The target, a YciI family protein from Mycobacteriales or one domain of it: MNWYLVLRHDPHPITVDDPLLGQHLTWMRAQHGHGTIVMSGPARDRSTGLYVVRAHSRDDAARVAAEDPLAAHRQARIEIIEWEVHQILGTGPFDVESLRAMGVRRSRPRQGRRR

The starting design, an 82-residue minibinder: MTREELKEIGIDELLDFMADVAAEVGGTLEQMYNVAVNALKSMESIPGLSPEEGKELIEIVDSFTEEEKEEIYKEFEDWLNQ

Predicted complex (target, then binder):
Amino acid sequence: MNWYLVLRHDPHPITVDDPLLGQHLTWMRAQHGHGTIVMSGPARDRSTGLYVVRAHSRDDAARVAAEDPLAAHRQARIEIIEWEVHQILGTGPFDVESLRAMGVRRSRPRQGRRR
Amino acid sequence: MTREELKEIGIDELLDFMADVAAEVGGTLEQMYNVAVNALKSMESIPGLSPEEGKELIEIVDSFTEEEKEEIYKEFEDWLNQ
């Protein structure tokens, strides 16, 4: 089981009136629920959606990325990086506004070690 | 499950999706609400509910009055601003 960083490079920023946004949010929630995607979020400039896939191969990660409604129905470019995750730091500086927008009763910031 | 229990579940799911919309793109409360409704309707199933209960939940959400929507908007704003 490997780690894959997926970058969905959008041709234009996604807007709130995009008819695919709701489908994407539901799809992403399902991936988190299954453990297939372990973390996700937009780049700050909103040009790119980023998420981490747990999969057995690059081809399996590519199949997950192709199911994303924002990829399947738009001319998004998908980039996939297999990486070795050596450390997961807890309690980095999280953007509190982003955490509040995700819901106050979700998870607390994780505590971890540097390095 | 009672109609009131299904209504509460529907409101909770809408608020959760509205938070996702706010984090992803933002928008007006009405825009975020409309995306949240679409996201909810895109679910294959709602956890803990039978298909019949899920259908009833969607019907309840589709029947929300403007007053009920405004209460949901206020609850979201209160949460966002804490």
């Amino acid at each position: 089981m490997n780690w894959y960083l997926v970058l969905r490079h959008d041709p234009h920023p996604i807007t709130v009136d995009d008819p695919l946004l709701g489908q994407h949010l539901t799809w992403m929630r399902a991936q988190h629920g299954h453990g297939t995607i372990v973390m996700s979020g937009p780049a700050r400039d909103r040009s790119t959606g980023l998420y981490v896939v747990r999969a057995h191969s690059r081809d399996d990660a590519a199949r997950v990325a192709a199911e994303d409604p924002l990829a399947a129905h738009r001319q998004a470019r998908i980039e996939i990086i297999e990486w070795e995750v050596h450390q997961i730091l807890g309690t980095g500086p999280f953007d509190v506004e982003s955490l509040r927008a995700m819901g106050v009763r979700r998870s607390r910031p994780r505590q971890g070690r540097r390095r | 499950m009672t109609r009131e229990e299904l209504k509460e579940i529907g409101i909770d799911e809408l608020l959760d999706f509205m938070a996702d919309v706010a984090a992803e793109v933002g928008g007006t409360l009405e825009q975020m609400y409309n995306v949240a409704v679409n996201a909810l309707k895109s679910m294959e199933s709602i956890p803990g509910l039978s298909p019949e209960e899920g259908k009833e939940l969607i019907e309840i959400v589709d029947s929300f009055t403007e007053e009920e929507k405004e209460e949901i908007y206020k609850e979201f704003e209160d949460w966002l601003n804490q």

The site centred on a target helix bearing L21, G22, L25, T26 and R29, with loop residues I14 to V16 and R46 nearby. The binder met it mainly through its first two helices. All structures, and all judgments of whether binding rose, fell or held, came from computation rather than measurement. Each round mutated the best design so far, called the baseline.

In round 1, the binder was altered by Y to R at position 73 and N to H at position 81, and its predicted grip tightened. Neither helix 4 position touched the target steadily, before or after. The binder shifted, however, bringing its I11 and L15 against target R110 and its D12 into a salt bridge with that arginine. Any benefit was presumably indirect. Both mutations entered the baseline.

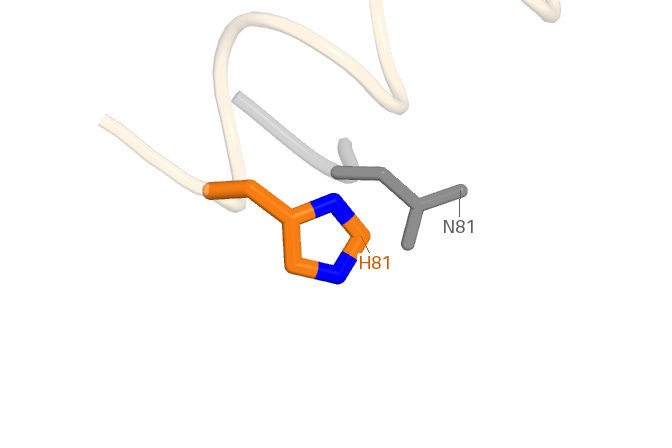
N to H at binder position 81, with no target residue near enough to draw; close-ups show old side chains in gray, new ones in orange and target residues in blue. Each close-up shows one of several predicted models, with close polar atoms joined by dashes; the text counts only contacts that most of the models share.

With V to D at position 35 and N to H at position 38 in round 2, modelled binding appeared greatly diminished. No reliable binding arrangement emerged. In helix 2, binder V35 had rested on target V16 and L21, while N38 grazed target P19, G22 and Q23. Placing a charge against a hydrophobic patch was a plausible cost, though this pair could not separate the two effects.

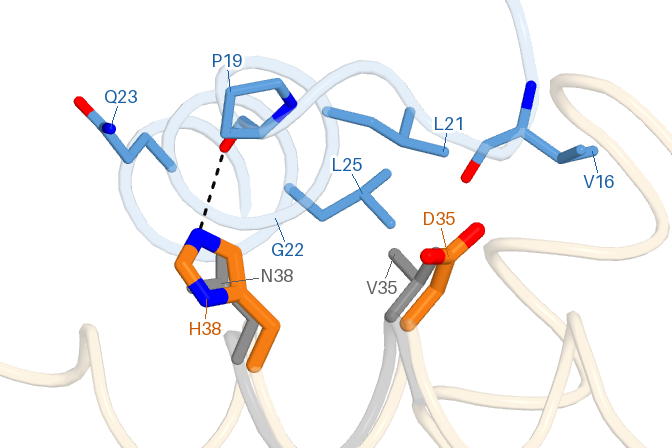
V to D at position 35 and N to H at position 38, near target V16, L21, G22 and Q23.

Predicted affinity following round 3, E to G at position 24 and I to V at position 72, turned out far lower, and the binder could not be placed with confidence. Its E24 had lain against target P42 and shared a backbone hydrogen bond with target R46, whereas its I72 had no lasting target contact. Glycine may have removed packing and loosened helix 1, but the smaller residue at 72 could also have disturbed the fold.

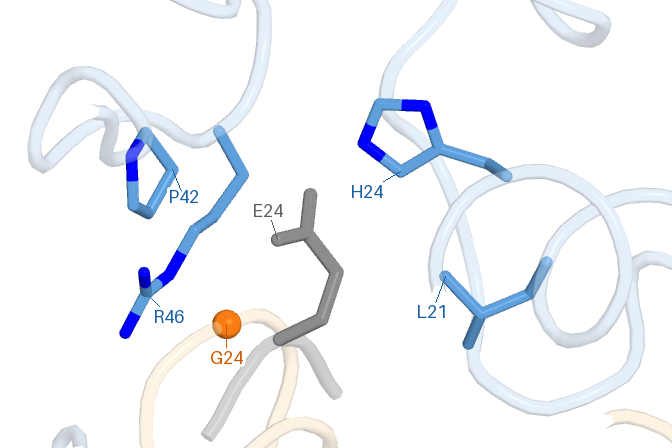
E to G at position 24, near target L21, P42 and R46.

Round 4 introduced E to D at position 8 and Q to Y at position 82, and the computed grip loosened sharply. In helix 1, E8 had formed a salt bridge with target R110 and leaned on target R113 and R114. The shorter aspartate paired only with R113, and binder I11 also left R110. The terminal tyrosine gained a backbone hydrogen bond with target R100. Lost reach at position 8 was a possible cause.

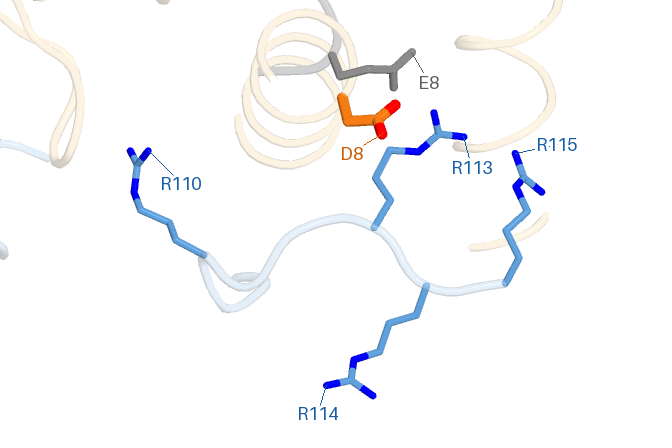
E to D at position 8, near target R110, R113 and R114.

In the presence of N to H at position 38 alone, in round 5, predicted binding appeared diminished. Histidine brushed target P19, G22 and Q23 just as asparagine had. Binder A19 gained contact with target P109 and binder S42 lost target Q23, which did not clearly explain the decline. The complex still formed in the model, suggesting that D35 had contributed to the collapse in round 2.

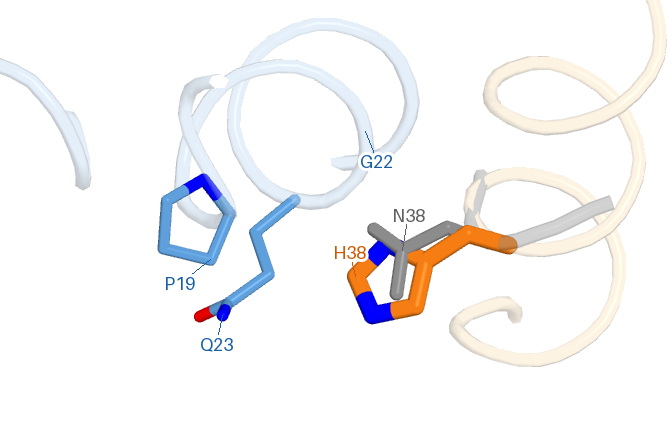
N to H at position 38, beside target P19, G22 and Q23.

Round 6 combined E to L at position 13, N to H at position 38 and S to E at position 45, and predicted affinity turned out higher. Binder L13 gave up the glutamate's salt bridge with target R29. Binder D16 took over that arginine, which D20 also released, and gained a backbone hydrogen bond with target R108. H38 remained peripheral, and loop position 45 still had no steady target partner. Since H38 alone had been unfavorable, the gain probably needed one or both of its companions. All three were carried forward.

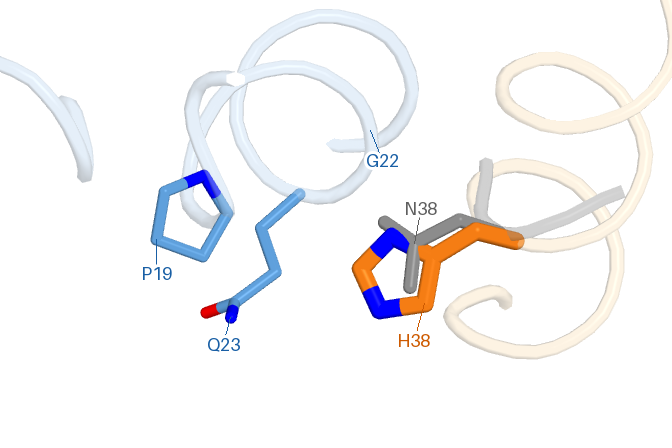
N to H at position 38, shown with target P19, G22 and Q23.

The binder was altered in round 7 by D to E at position 12, and its modelled grip loosened. The aspartate had formed salt bridges with target R110 and R114, but the longer glutamate paired with target R108 instead. Binder E8 and I11 lost R110 as well. Charge alone was evidently insufficient, and side-chain length seemed to decide which arginine was held.

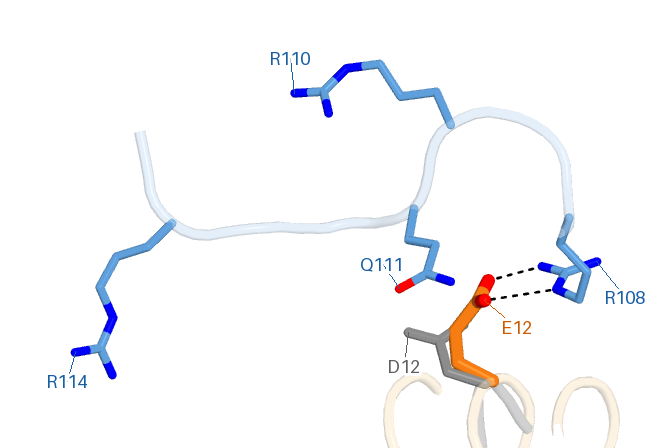
D to E at position 12, near target R108, R110 and R114.

With E to R at position 5, I to Y at position 11 and E to P at position 24 in round 8, computed binding appeared much diminished. No dependable complex was found. Binder E5 had made no steady target contact, I11 had supported target R110, and E24 had met target P42 and R46. Proline lacks an amide hydrogen and may have distorted helix 1, although the other mutations could share the responsibility.

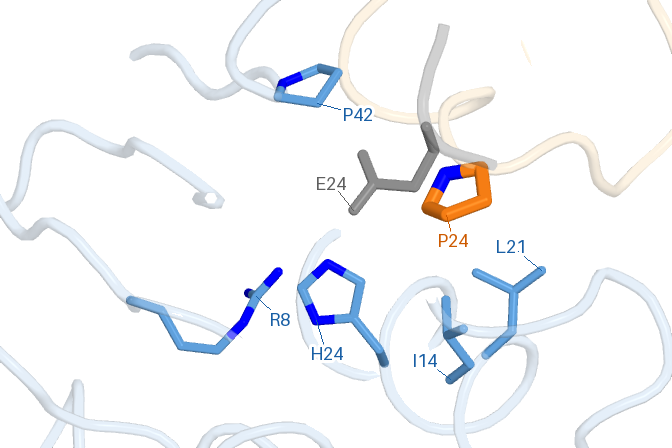
E to P at position 24, near target I14, L21 and P42.

Predicted affinity following F to L at position 17, in round 9, turned out far lower. The binder's phenylalanine had covered target L25, T26 and R29, while leucine reached only R29. New contacts from binder H38 and S42 to target Q23, and a restored bridge from binder D20 to R29, did not compensate. This surface seemed to need the breadth of an aromatic ring.

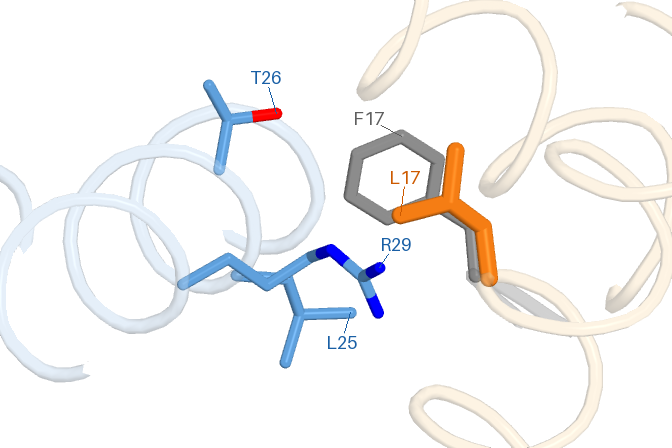
F to L at position 17, facing target L25, T26 and R29.

Round 10 altered the binder by I to K at position 9, V to I at position 21 and E to P at position 66. Its predicted grip loosened greatly, leaving its placement uncertain. Binder I9 had only skimmed target R114, and V21 had lightly met target V16, L21 and L25. Charge repulsion at 9, crowding at 21 and a proline in helix 4 were all possible causes.

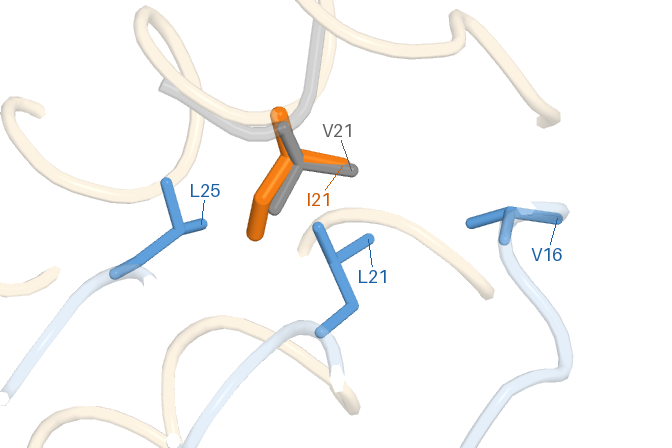
V to I at position 21, near target V16, L21 and L25.

In the presence of D to E at position 16 and F to Q at position 17, in round 11, modelled binding appeared severely diminished, with no trustworthy arrangement. Binder D16 had linked target R29 and R108 through salt bridges. Losing the neighboring ring fitted the lesson of round 9, but the effect of the longer acid could not be read separately.

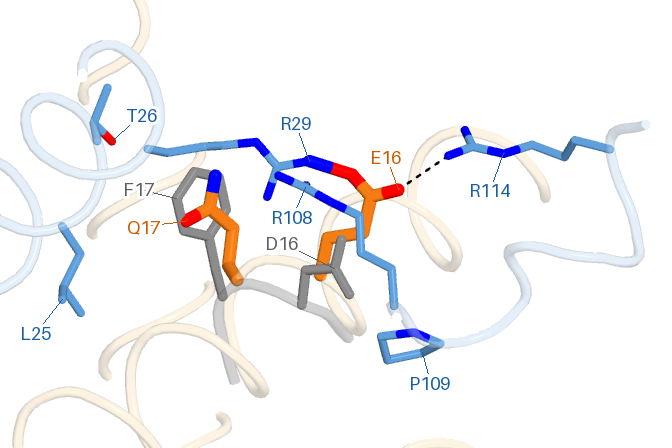
D to E at position 16 and F to Q at position 17, near target L25, T26, R29 and R108.

Computed affinity following round 12, D to Y at position 12 and L to V at position 15, turned out lower. Tyrosine still lay against target R110 but could not replace the aspartate's salt bridges. Valine scarcely reached R110 and lost the leucine's contact with target P109. Binder D16 also released target R108, although binder D20 gained bridges to target R29 and R106. Both charge pairing and hydrophobic reach may have mattered.

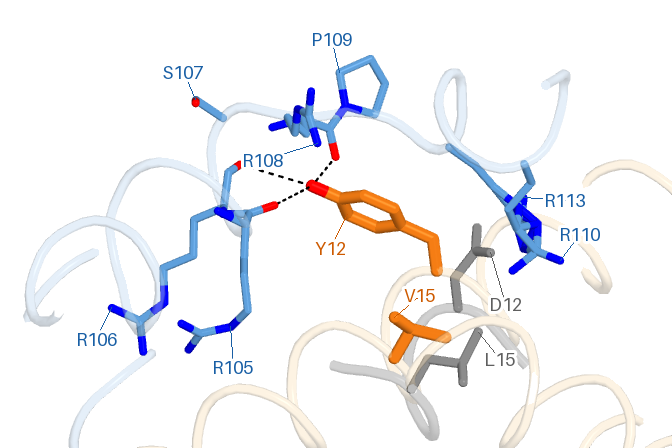
D to Y at position 12 and L to V at position 15, near target R108, P109 and R110.

In round 13, the binder was altered by V to W at position 21, and its predicted grip loosened drastically. The model no longer settled on a credible complex. The valine's light contact with target V16, L21 and L25 had apparently not meant that there was room for a bulky indole ring.

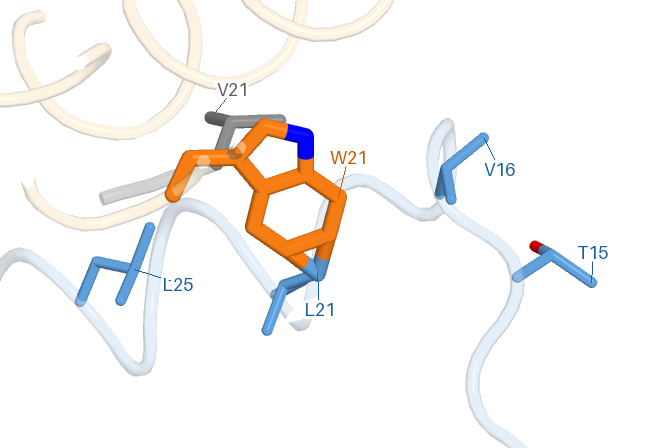
V to W at position 21, beside target T15, V16, L21 and L25.

With D to Q at position 20 in round 14, predicted binding appeared greatly diminished. Glutamine kept the contact with target L25 but lost the salt bridge to target R108. The binder shifted, its E8 and D12 lost their bridges to target R110, and its L15 left target P109. The charge at 20 may therefore have helped align helix 1 with this whole loop.

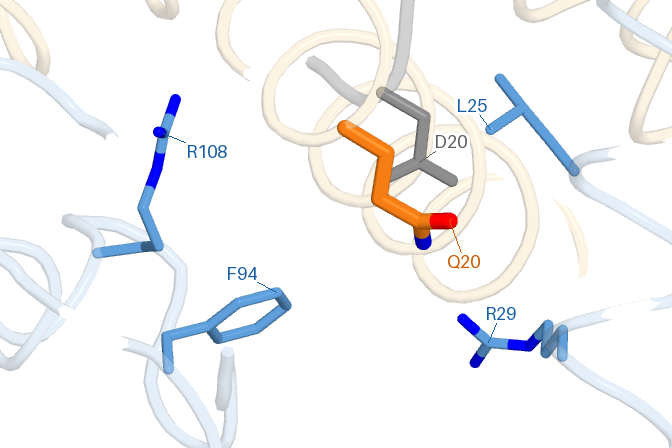
D to Q at position 20, near target L25, R29 and R108.

Modelled affinity following A to E at position 22, in round 15, turned out higher. The helix 1 alanine had no steady target partner, whereas glutamate formed a salt bridge with target R106. Binder A19 gained a backbone hydrogen bond with the same arginine, and binder H38 settled against target Q23. The acid probably helped by engaging more of the positively charged tail. It joined the baseline.

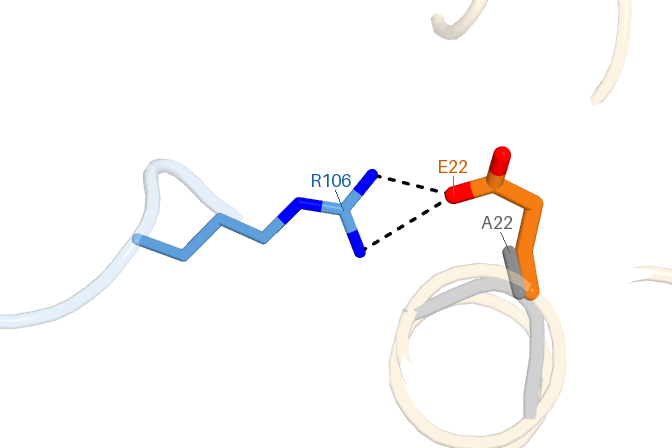
A to E at position 22, beside target R106.

Round 16 introduced F to Y at position 17, H to S at position 38 and K to E at position 55, and the predicted grip stayed much as it was. Tyrosine preserved the packing against target L25, T26 and R29 and added hydrogen bonds to the latter two, consistent with a need for an aromatic ring. Binder S38 lost target Q23 and just reached target G22, while position 55 in helix 3 had no lasting target contact. Gains and losses may have cancelled, and the baseline was retained.

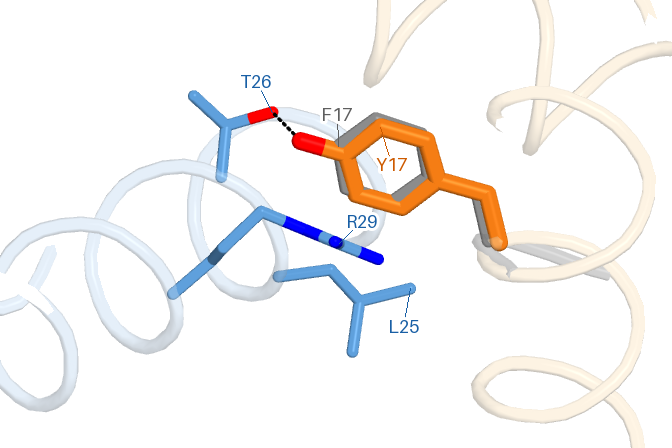
F to Y at position 17, facing target L25, T26 and R29.

In the presence of M to K at position 32 and H to N at position 81, in round 17, computed binding appeared essentially unaffected. Neither position contacted the target steadily. Binder E22 lost its bridge to target R106 and binder E24 left target P42, so those contacts seemed dispensable here, as did H81. The baseline again stood.

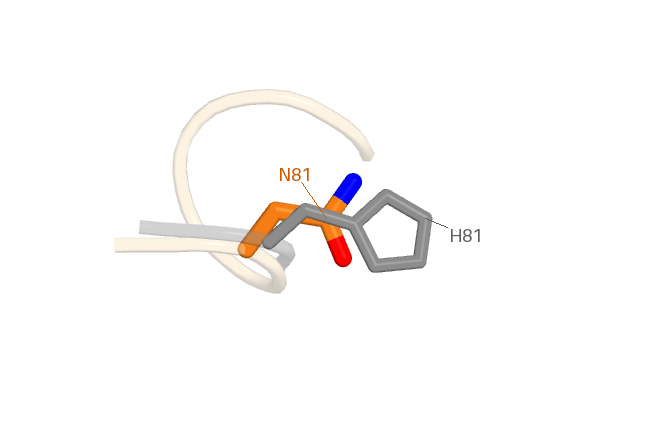
H to N at position 81, with no target residue near enough to draw.

The best design overall came from round 15, with a confidently modelled interface and far better predicted binding than the start. It carried L13, E22, H38, E45, R73 and H81.

Its sequence: MTREELKEIGIDLLLDFMADVEAEVGGTLEQMYNVAVHALKSMEEIPGLSPEEGKELIEIVDSFTEEEKEEIRKEFEDWLHQ

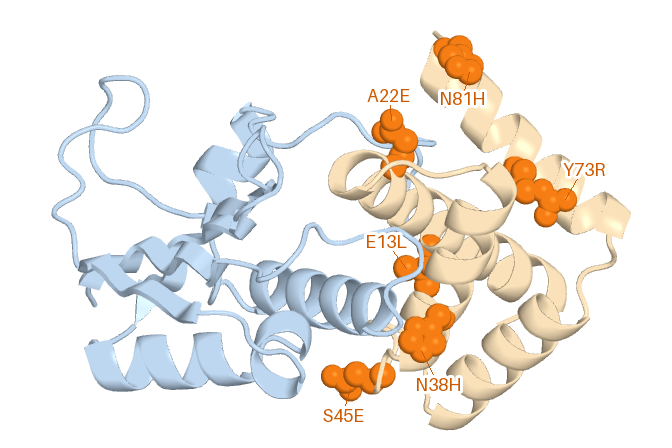
The final complex, with the target in pale blue, the binder in pale orange and side chains that differ from the start as orange spheres.

The predictions favored a binder whose first helix joined two target surfaces. Against the target helix and adjacent loop, they favored an aromatic ring at binder position 17 and a compact valine at 21, supported by hydrophobic contacts from binder V25 and V35. Along the target's arginine-rich tail, they favored well-placed acids, with single mutations supporting aspartate at binder positions 12 and 20 and glutamate at 22. Binder E8, I11, L15 and D16 also lined this tail, although they were changed only in combination. The changes to avoid were shrinking position 17, adding bulk at 21, lengthening the acid at 12 and neutralizing 20. With less certainty, the predictions also argued against a charge at 35 and glycine or proline at 24.